# Editing a nanobody against a putative NAD(P)H nitroreductase

The target is a putative NAD(P)H nitroreductase from Gammaproteobacteria.

Target sequence: MSKEILTFIRNRVSQPALTEPAPQENEWQAILEAASRAADHGNLRPWRYRIYEGEGRAKLGEIYWQHALSEVAALPESKKDSFIKKAYRAPAVLLIYAHIQDHPKVPAIEQIMATSAAAQQVLLGLNALGYGGMWRSGPACFTQKTKNLLELDSNDQIVGLIYVGTAKEQPKPSPDPMLADRLEWVRD

Starting nanobody, numbered sequentially along the chain: EVQLVESGGGLVQPGGSLRLSCAASGFSYDVIADGWFRQAPGQEREFVAAISDDGDTIDYSDSAEGRFTISRDNAKNTVYLQMNSLKPEDTGVYFCARIELDPFGDIYRVWGQGTQVTVSS

Predicted structure:
Amino acid sequence: MSKEILTFIRNRVSQPALTEPAPQENEWQAILEAASRAADHGNLRPWRYRIYEGEGRAKLGEIYWQHALSEVAALPESKKDSFIKKAYRAPAVLLIYAHIQDHPKVPAIEQIMATSAAAQQVLLGLNALGYGGMWRSGPACFTQKTKNLLELDSNDQIVGLIYVGTAKEQPKPSPDPMLADRLEWVRD
Amino acid sequence: EVQLVESGGGLVQPGGSLRLSCAASGFSYDVIADGWFRQAPGQEREFVAAISDDGDTIDYSDSAEGRFTISRDNAKNTVYLQMNSLKPEDTGVYFCARIELDPFGDIYRVWGQGTQVTVSS
């Protein structure tokens, strides 16, 4: 029913309080196949997915720590665990990045936009299977140091880190879209 | 939300000394460090000194090392910058900053409004 699908899309909210379980492998497969239907100029499929689970999340935590060391003077070693724990706030963390291809007609910005559309599709797919997600991106995502630590190409663009699990709380009502100031009709 | 108020700026001759204070009030999450930055007209804000919440880790810029001393008094929730052997190049607005972790583990920075330091003969 089309009304039911629109209501589902309209009601999507970010869910930062996440616990076990995360999606099983077959559920991840289904979510990422659906996400890969994002609009994609030239069918370049620029999206790349990396899932961090269990103790694999410590690798992200170390990256958070290394970024903090580069940004905060006098950062005491005793605070390292606070940054490591950041990666453990959900049972899974999805790294999504654009693999930028040199293409005569599809500039990098369009490849990044397609990957961002895939990221939004991931959030919808999570909700469709009863999971929650929180898309985070911060200054760490945009540094060459972070790309080196993740072993990405220098031209790749991190789009985000999606924290994934089962929501601890009921979803809050979605906010007013405030569309009146964001919509213009051009009929003449 | 924490508020930071700087004081102690003024006009001083080259070779002189000033002591800046940064008084914090209000609510802070997990305090990591406090520091001093400065900005000359037409320049970007630059790092001067930082001190961890427990006082045990201290960093200085190359230009401050050996001349400036950062310290803190946690009972008064105040951070100090003792500036000795001042040079005309030290002229600028000095800002206090507090670095916190929010409950989500993200870095959060709070700035004071600044205090003017002028080194001129």

All structures and binding outcomes here come from computational prediction, and none has been measured in the laboratory.

## 1. Aspartate at 105

The starting nanobody is the first template, the best design so far on which edits are made. This variant puts aspartate in place of Gly105, a CDR3 residue that only grazes target Phe83 and Lys86. For the Asp105 variant, the prediction is no gain and no loss, so the template stays.

Asp105 forms a salt bridge with target Arg89 and rests against target Lys86, to which its backbone also hydrogen-bonds. The cost of stripping water from the charges may cancel the benefit.

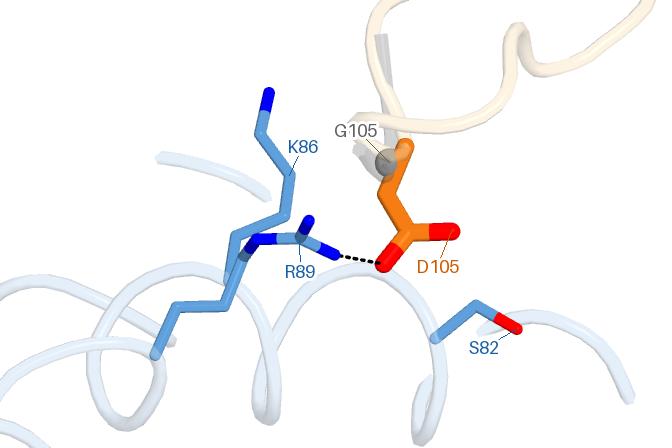
Aspartate in place of Gly105 near target Ser82, Lys86 and Arg89, with the old residue gray, the new one orange and the target's residues blue. These views use one predicted model apiece and draw its polar contacts as dashes; the discussion ignores those that don't recur across predictions.

## 2. Isoleucine at 33

In CDR1, isoleucine goes in place of Ala33, which lightly touches Ala73 and Ala74 in a target loop. The predicted interaction between the target and this variant suffers, and alanine stays.

No reliable bound arrangement emerges. A large, branched side chain may simply lack room here.

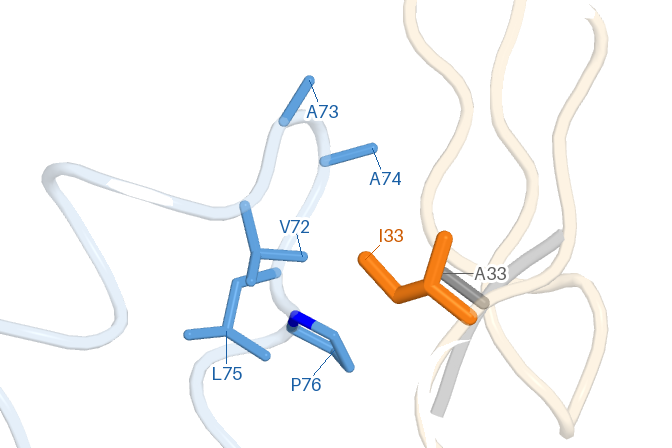
Isoleucine in place of Ala33, beside target residues Val72 to Pro76.

## 3. Glutamate at 30

The edit is glutamate in place of Asp30, a CDR1 residue salt-bridged to Lys79 on a target helix. Once it is introduced, the nanobody is predicted to bind neither more tightly nor more weakly, and the template stands.

Glu30 keeps the bridge and adds a hydrogen bond to target Ser82. CDR3 picks up contacts, while binder Ile32 loses target Leu75. Either acid seems acceptable.

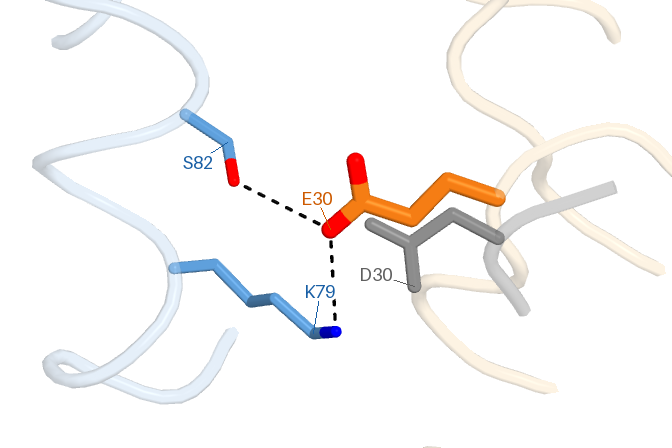
Glutamate in place of Asp30, with target Lys79 and Ser82.

## 4. Alanine at 103

Here alanine goes in place of Pro103 in CDR3, whose backbone hydrogen-bonds to target Arg89. The predicted effect on the binder's hold is a loosening, so the edit is left behind.

The variant cannot be placed on the target with confidence. The old contact does not explain this, since alanine could make the same backbone bond.

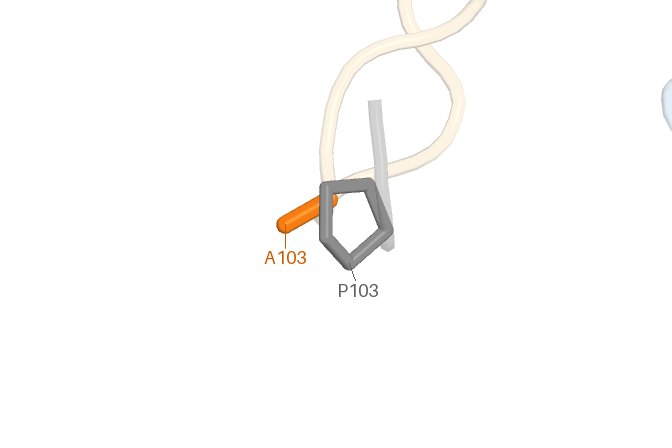
Alanine in place of Pro103, with no target residue near enough to draw.

## 5. Methionine at 104, arginine at 107, lysine at 109

CDR3 receives methionine in place of Phe104, arginine in place of Ile107 and lysine in place of Arg109. In the template, Phe104 brushes target Pro16, Lys86, Arg89 and Arg136. Binder Ile107 sits against target Ala68, Val72 and Phe83, while binder Arg109 hydrogen-bonds to the backbone of target Glu71. Predicted binding is greatly weakened relative to the template, which stays.

The modelled complex is too uncertain to show new contacts. A charge among the nonpolar neighbors of position 107 is a plausible problem, but any of the edits could contribute.

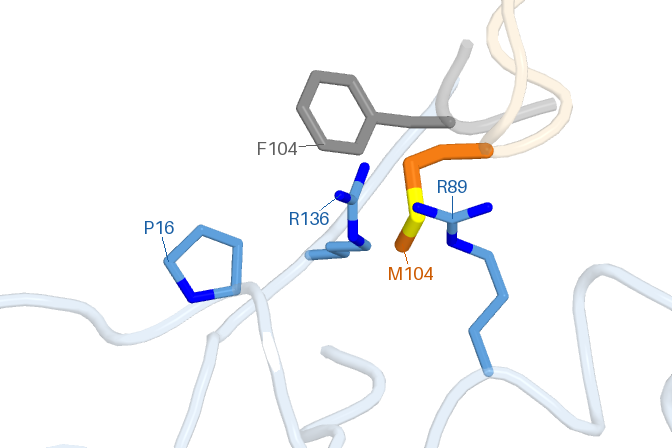
Methionine in place of Phe104, overlaid on the template's pose, with target Pro16, Arg89 and Arg136.

## 6. Isoleucine at 53, leucine at 105, glycine at 109

This variant has isoleucine in place of Asp53, leucine in place of Gly105 and glycine in place of Arg109. Asp53, in CDR2, forms a salt bridge with target Lys79, while the other two respectively skim the target and bond to its Glu71 backbone. The variant is one to drop, as it is predicted to bind worse.

It has no dependable pose. Removing two polar links could account for that, as could the bulk added at 105.

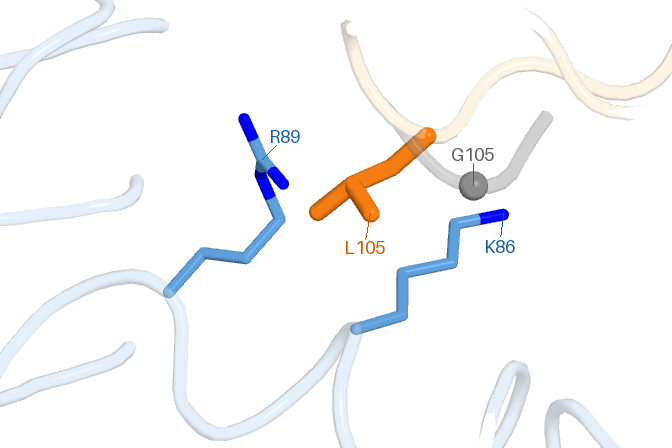
Leucine in place of Gly105, overlaid on the template's pose, with target Lys86 and Arg89.

## 7. Threonine at 32, phenylalanine at 99, valine at 105

The edits are threonine in place of Ile32, phenylalanine in place of Ile99 and valine in place of the lightly engaged Gly105. Ile32 in CDR1 leans on target Leu75, and Ile99 in CDR3 on target Val72. The computed interaction suffers, and none of the edits is kept.

Where this variant sits is unclear. Threonine may weaken a hydrophobic contact, and either larger residue may crowd the interface.

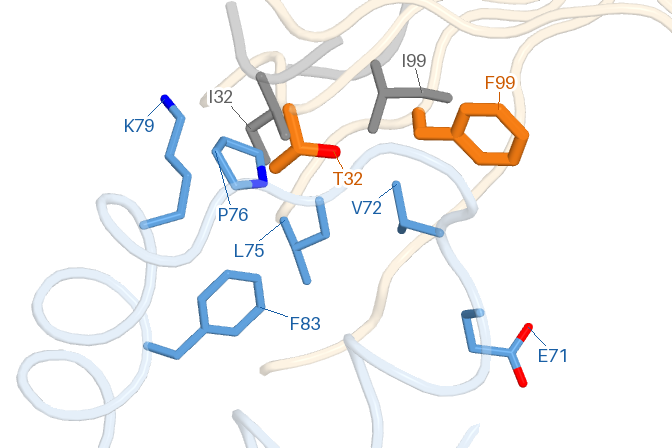
Threonine in place of Ile32 and phenylalanine in place of Ile99, with target residues including Val72, Leu75 and Phe83.

## 8. Serine at 53, tyrosine at 106, leucine at 109

Serine goes in place of Asp53, tyrosine in place of Asp106 and leucine in place of Arg109. Asp106 in CDR3 pairs with target Lys86 and Arg136, while the other two hold target Lys79 and Glu71. With these edits, the nanobody is expected to become a much weaker binder, so the template stays.

No trustworthy complex results. Each edit removes a charged side chain with a polar partner, and the losses probably add up.

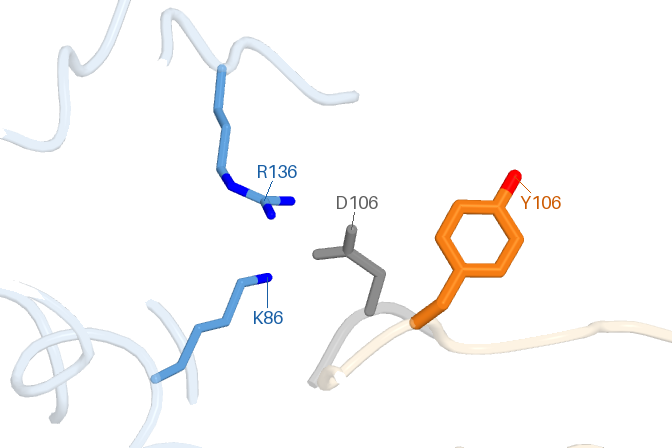
Tyrosine in place of Asp106, overlaid on the template's pose, with target Lys86 and Arg136.

## 9. Leucine at 32, aspartate at 57, glycine at 103

This variant carries leucine in place of Ile32, aspartate in place of Thr57 in CDR2 and glycine in place of Pro103. The old residues touch target Leu75, Ala74 and Arg89, respectively. The modelled hold is neither tighter nor looser, and the template is retained.

The nanobody now sits differently. Its Leu32 meets target Phe83 and Lys86, its Asp57 pairs with target Lys79, and its Gly103 hydrogen-bonds backbone to backbone with target Ser137. This says little about each edit in the original pose.

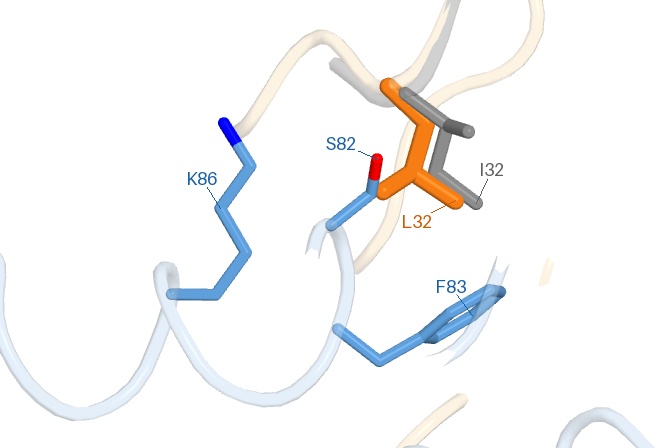
Leucine in place of Ile32, with the template overlaid on the variant's pose near target Ser82, Phe83 and Lys86.

## 10. Glycine at 30

Glycine goes in place of Asp30, the CDR1 partner of target Lys79. Predicted binding is essentially unchanged relative to the template, so aspartate remains.

Gly30 makes no lasting contact, and the binder also loses packing on target Val72 and Leu75 and a hydrogen bond to target Ala74. Apparently the salt bridge at position 30 contributes little.

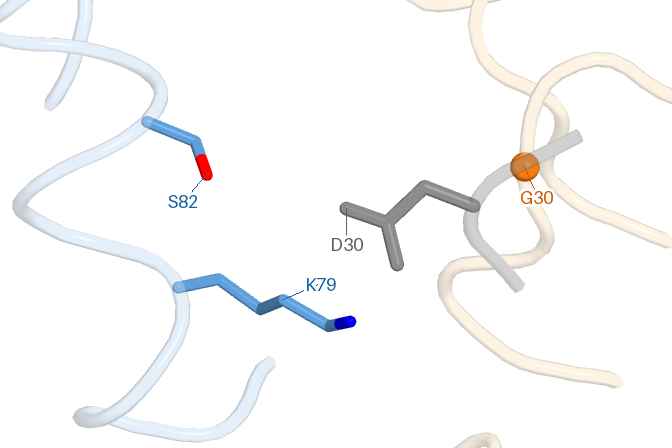
Glycine in place of Asp30, with target Lys79 and Ser82.

## 11. Leucine at 32

The sole edit is leucine in place of Ile32, which rests on target Leu75. The Leu32 variant is a keeper: it is predicted to bind better and becomes the template.

Leu32 retains that contact and also reaches target Lys79 and Phe83. Leucine branches one carbon farther from the backbone than isoleucine, which probably helps it fit between the target's loop and helix.

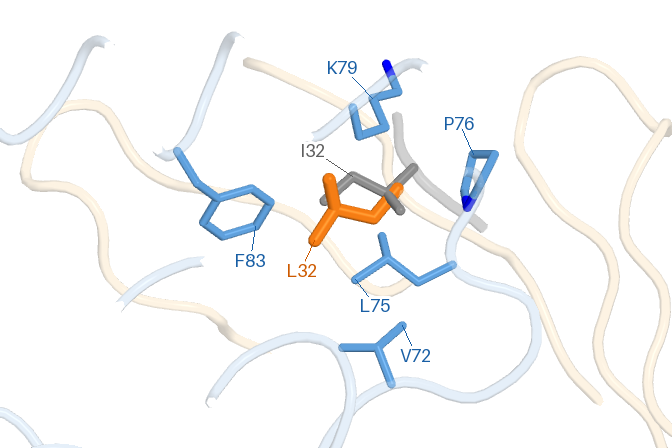
Leucine in place of Ile32, among target Val72, Leu75, Pro76, Lys79 and Phe83.

## 12. Glutamate at 31, valine at 99, aspartate at 103

The edits are glutamate in place of Val31 in CDR1, valine in place of Ile99 and aspartate in place of Pro103. The backbones of Val31 and Pro103 hydrogen-bond to target Lys79 and Arg89, respectively, and Ile99 touches target Val72. The predicted interaction benefits greatly, and all three edits join Leu32 in the template.

Glu31 only grazes target Lys79, while Val99 and Asp103 keep their predecessors' contacts, so these contacts do not explain the gain. Extra negative charge may suit a surface rich in lysine and arginine, or CDR3 may settle differently. No single edit can take the credit.

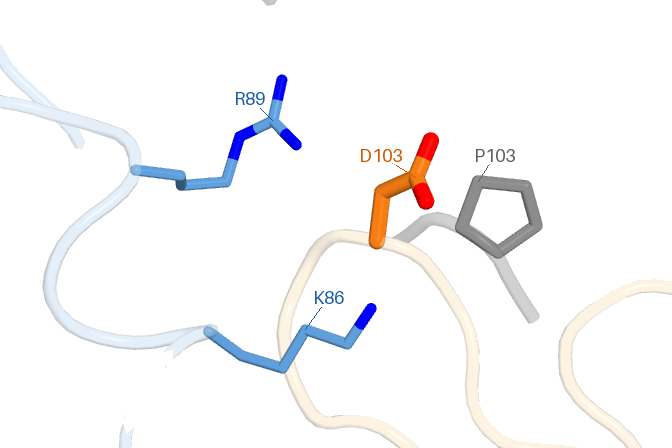
Aspartate in place of Pro103, with target Lys86 and Arg89.

## 13. Glutamate at 104

Glutamate goes in place of Phe104. In the current template, this residue nestles against target Pro16, Arg89 and the strand residues Met134, Arg136 and Tyr163, and its backbone hydrogen-bonds to that tyrosine. Once glutamate is introduced, the nanobody becomes a weaker binder in the prediction, so phenylalanine stays.

Glu104 makes only a backbone hydrogen bond to target Arg89. Polar links to target Lys79 and Lys86 appear elsewhere, but binder Leu32 and Leu101 lose some packing. Despite its arginines, this patch seems to prefer a broad ring to an opposite charge.

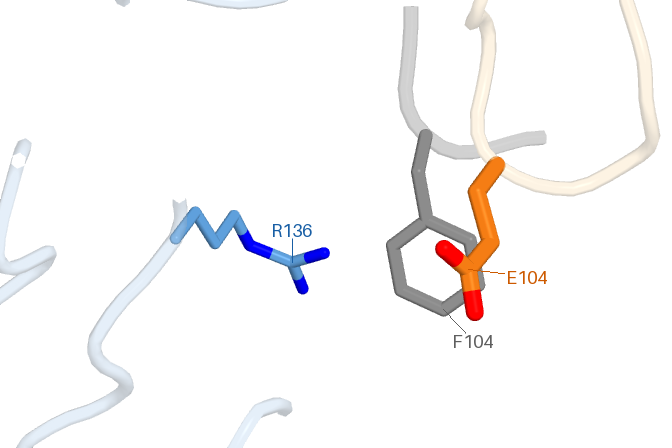
Glutamate in place of Phe104, with the template overlaid on the variant's pose near target Arg136.

## 14. Leucine at 58, isoleucine at 101, methionine at 106

This variant has leucine in place of Ile58, isoleucine in place of Leu101 and methionine in place of Asp106. Ile58 in CDR2 hardly reaches target Ala74, Leu101 in CDR3 lies along target Ser82, Phe83 and Lys86, and binder Asp106 pairs with target Arg136. The predicted hold is far looser, and the edits are discarded.

Leu58 remains peripheral, Ile101 loses target Ser82, and Met106 trades the salt bridge for packing on target Ser137. Binder Leu32 and Ile107 also lose contacts. The missing charge and poorer packing may both matter.

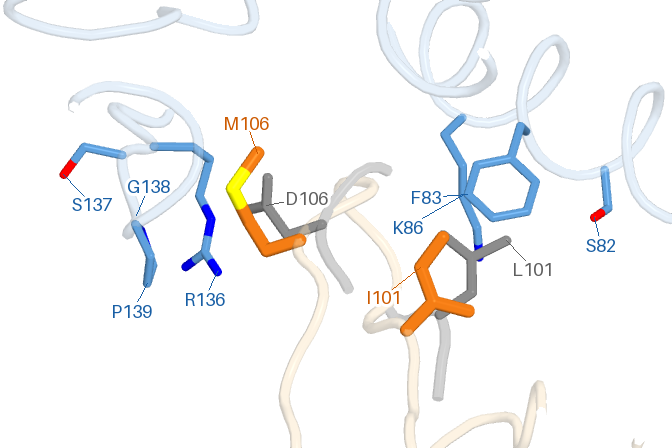
Isoleucine in place of Leu101 and methionine in place of Asp106, with target residues including Ser82, Phe83, Lys86, Arg136 and Ser137.

## 15. Isoleucine at 32, valine at 52, tyrosine at 104

Isoleucine goes in place of Leu32, valine in place of Ser52 and tyrosine in place of Phe104. Leu32 spans target Leu75, Lys79 and Phe83, Ser52 in CDR2 touches target Pro76, and Phe104 covers the patch around target Met134. Computed binding is weakened relative to the template, which is kept.

Ile32 misses target Lys79, and Val52 adds target Leu75. Tyr104 loses target Pro16, and its backbone bond moves to target Tyr64. Binder Phe47 and Ala50 also leave target Ala73. Undoing the edit of variant 11 probably explains part of the loss.

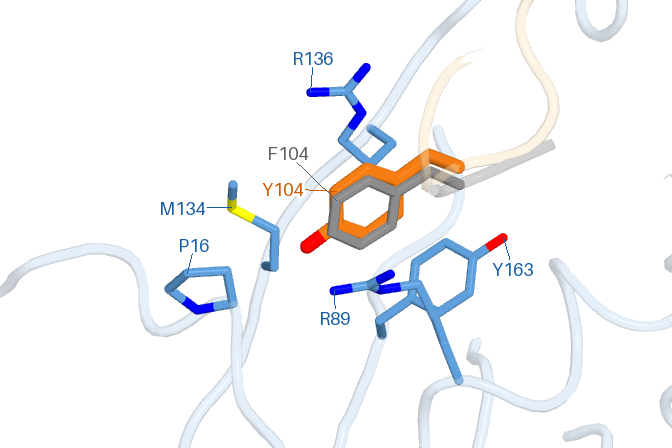
Tyrosine in place of Phe104, with target Pro16, Arg89, Met134, Arg136 and Tyr163.

## 16. Glutamate at 57, proline at 99, glutamate at 104

The edits are glutamate in place of Thr57, proline in place of Val99 and glutamate in place of Phe104. The old residues rest on target Ala74, Val72 and the Met134 patch, respectively. This variant is dropped, with far worse predicted binding.

Its placement is too doubtful to interpret. Glu104 is already unfavorable alone, and proline may also distort the base of CDR3.

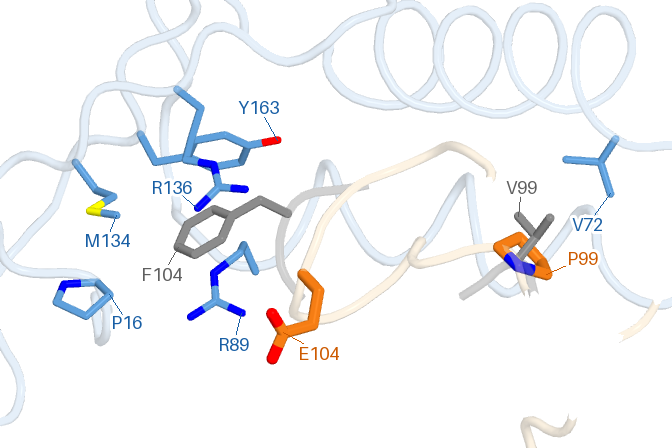
Glutamate in place of Phe104 and proline in place of Val99, overlaid on the template's pose near target Val72, Met134, Arg136 and Tyr163.

## 17. Proline at 103, aspartate at 105, leucine at 107

CDR3 takes proline in place of Asp103, aspartate in place of Gly105 and leucine in place of Ile107. The Asp103 backbone bonds to target Arg89, and Gly105 skims target Tyr64, Phe83 and Lys86. Ile107 lies against target His67, Ala68, Glu71 and Phe83. The modelled interaction suffers badly, and the template stands.

The pose changes, bringing Pro103 to target Tyr64, His67 and Ala140. Asp105 pairs with target Arg89 and Arg136, while Leu107 only brushes target Pro139. The new salt bridges apparently cannot make up for the lost arrangement.

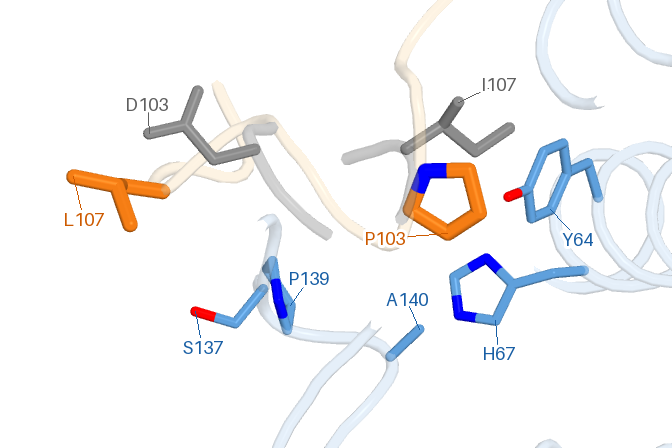
Proline in place of Asp103 and leucine in place of Ile107, with the template overlaid on the variant's pose near target Tyr64, His67, Pro139 and Ala140.

## 18. Serine at 109

Serine goes in place of Arg109, which hydrogen-bonds to the backbone of target Glu71. With this edit, the nanobody is predicted to become a far weaker binder, so arginine stays.

No convincing pose remains. Serine is probably too short to make the bond, although arginine may also support the shape of CDR3. Both readings fit variants 5, 6 and 8, which replace it alongside other edits.

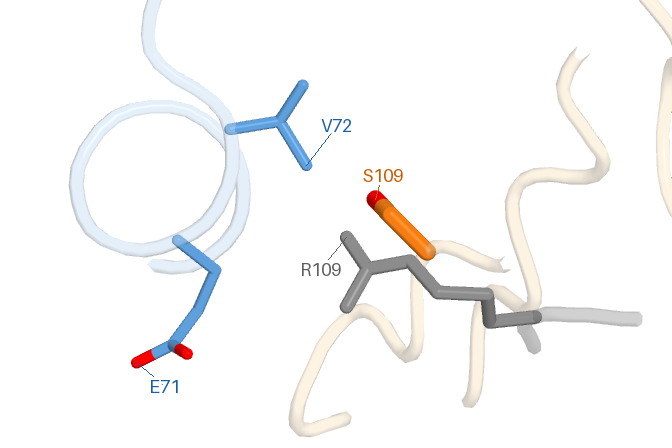
Serine in place of Arg109, with target Glu71 and Val72.

## What this target wants from a binder

The best design is variant 12, which carries Glu31, Leu32, Val99 and Asp103. It is predicted to bind far better than the start, though confidence in its modelled interface is only moderate.

Final sequence: EVQLVESGGGLVQPGGSLRLSCAASGFSYDELADGWFRQAPGQEREFVAAISDDGDTIDYSDSAEGRFTISRDNAKNTVYLQMNSLKPEDTGVYFCARVELDDFGDIYRVWGQGTQVTVSS

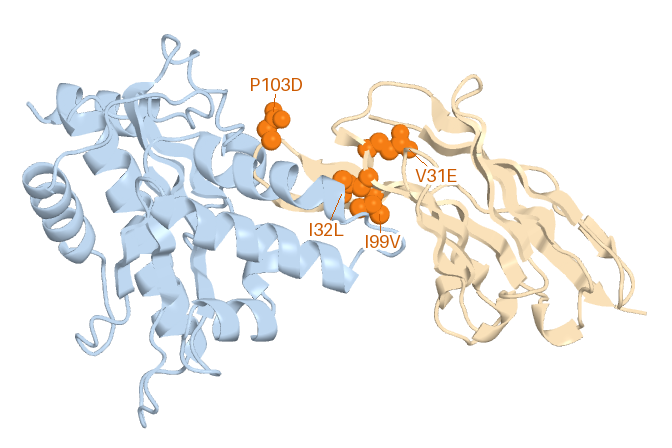
The whole final complex, with the target pale blue, the binder pale orange and the side chains that differ from the start as orange spheres.

The predictions favor closely fitted hydrophobic side chains around target Phe83, supplied by binder Leu32, Leu101 and Ile107. At position 32, even the branch point matters. They also favor phenylalanine over glutamate at binder position 104, against the target's strands. The target loop from Val72 to Pro76 is held by binder Phe47, Ala50, Ser52, Thr57, Asp59 and Val99, and nearby binder position 33 appears best kept small.

Among polar contacts, the clearest preference is for binder Arg109, reaching the backbone of target Glu71. Acids seem to suit the basic surface, with binder Asp53 facing target Lys79 and binder Asp102 and Asp106 facing target Arg136, though none of these is tested alone. Binder Glu31, Val99 and Asp103 are favored as a group, while position 30 is tolerant.

The predictions argue against bulk at binder position 33, an acid at 104 and a short side chain at 109. Less directly, they discourage replacing Ile107 or removing the charges at 53 and 106. An extra salt bridge alone is no assurance of better predicted binding.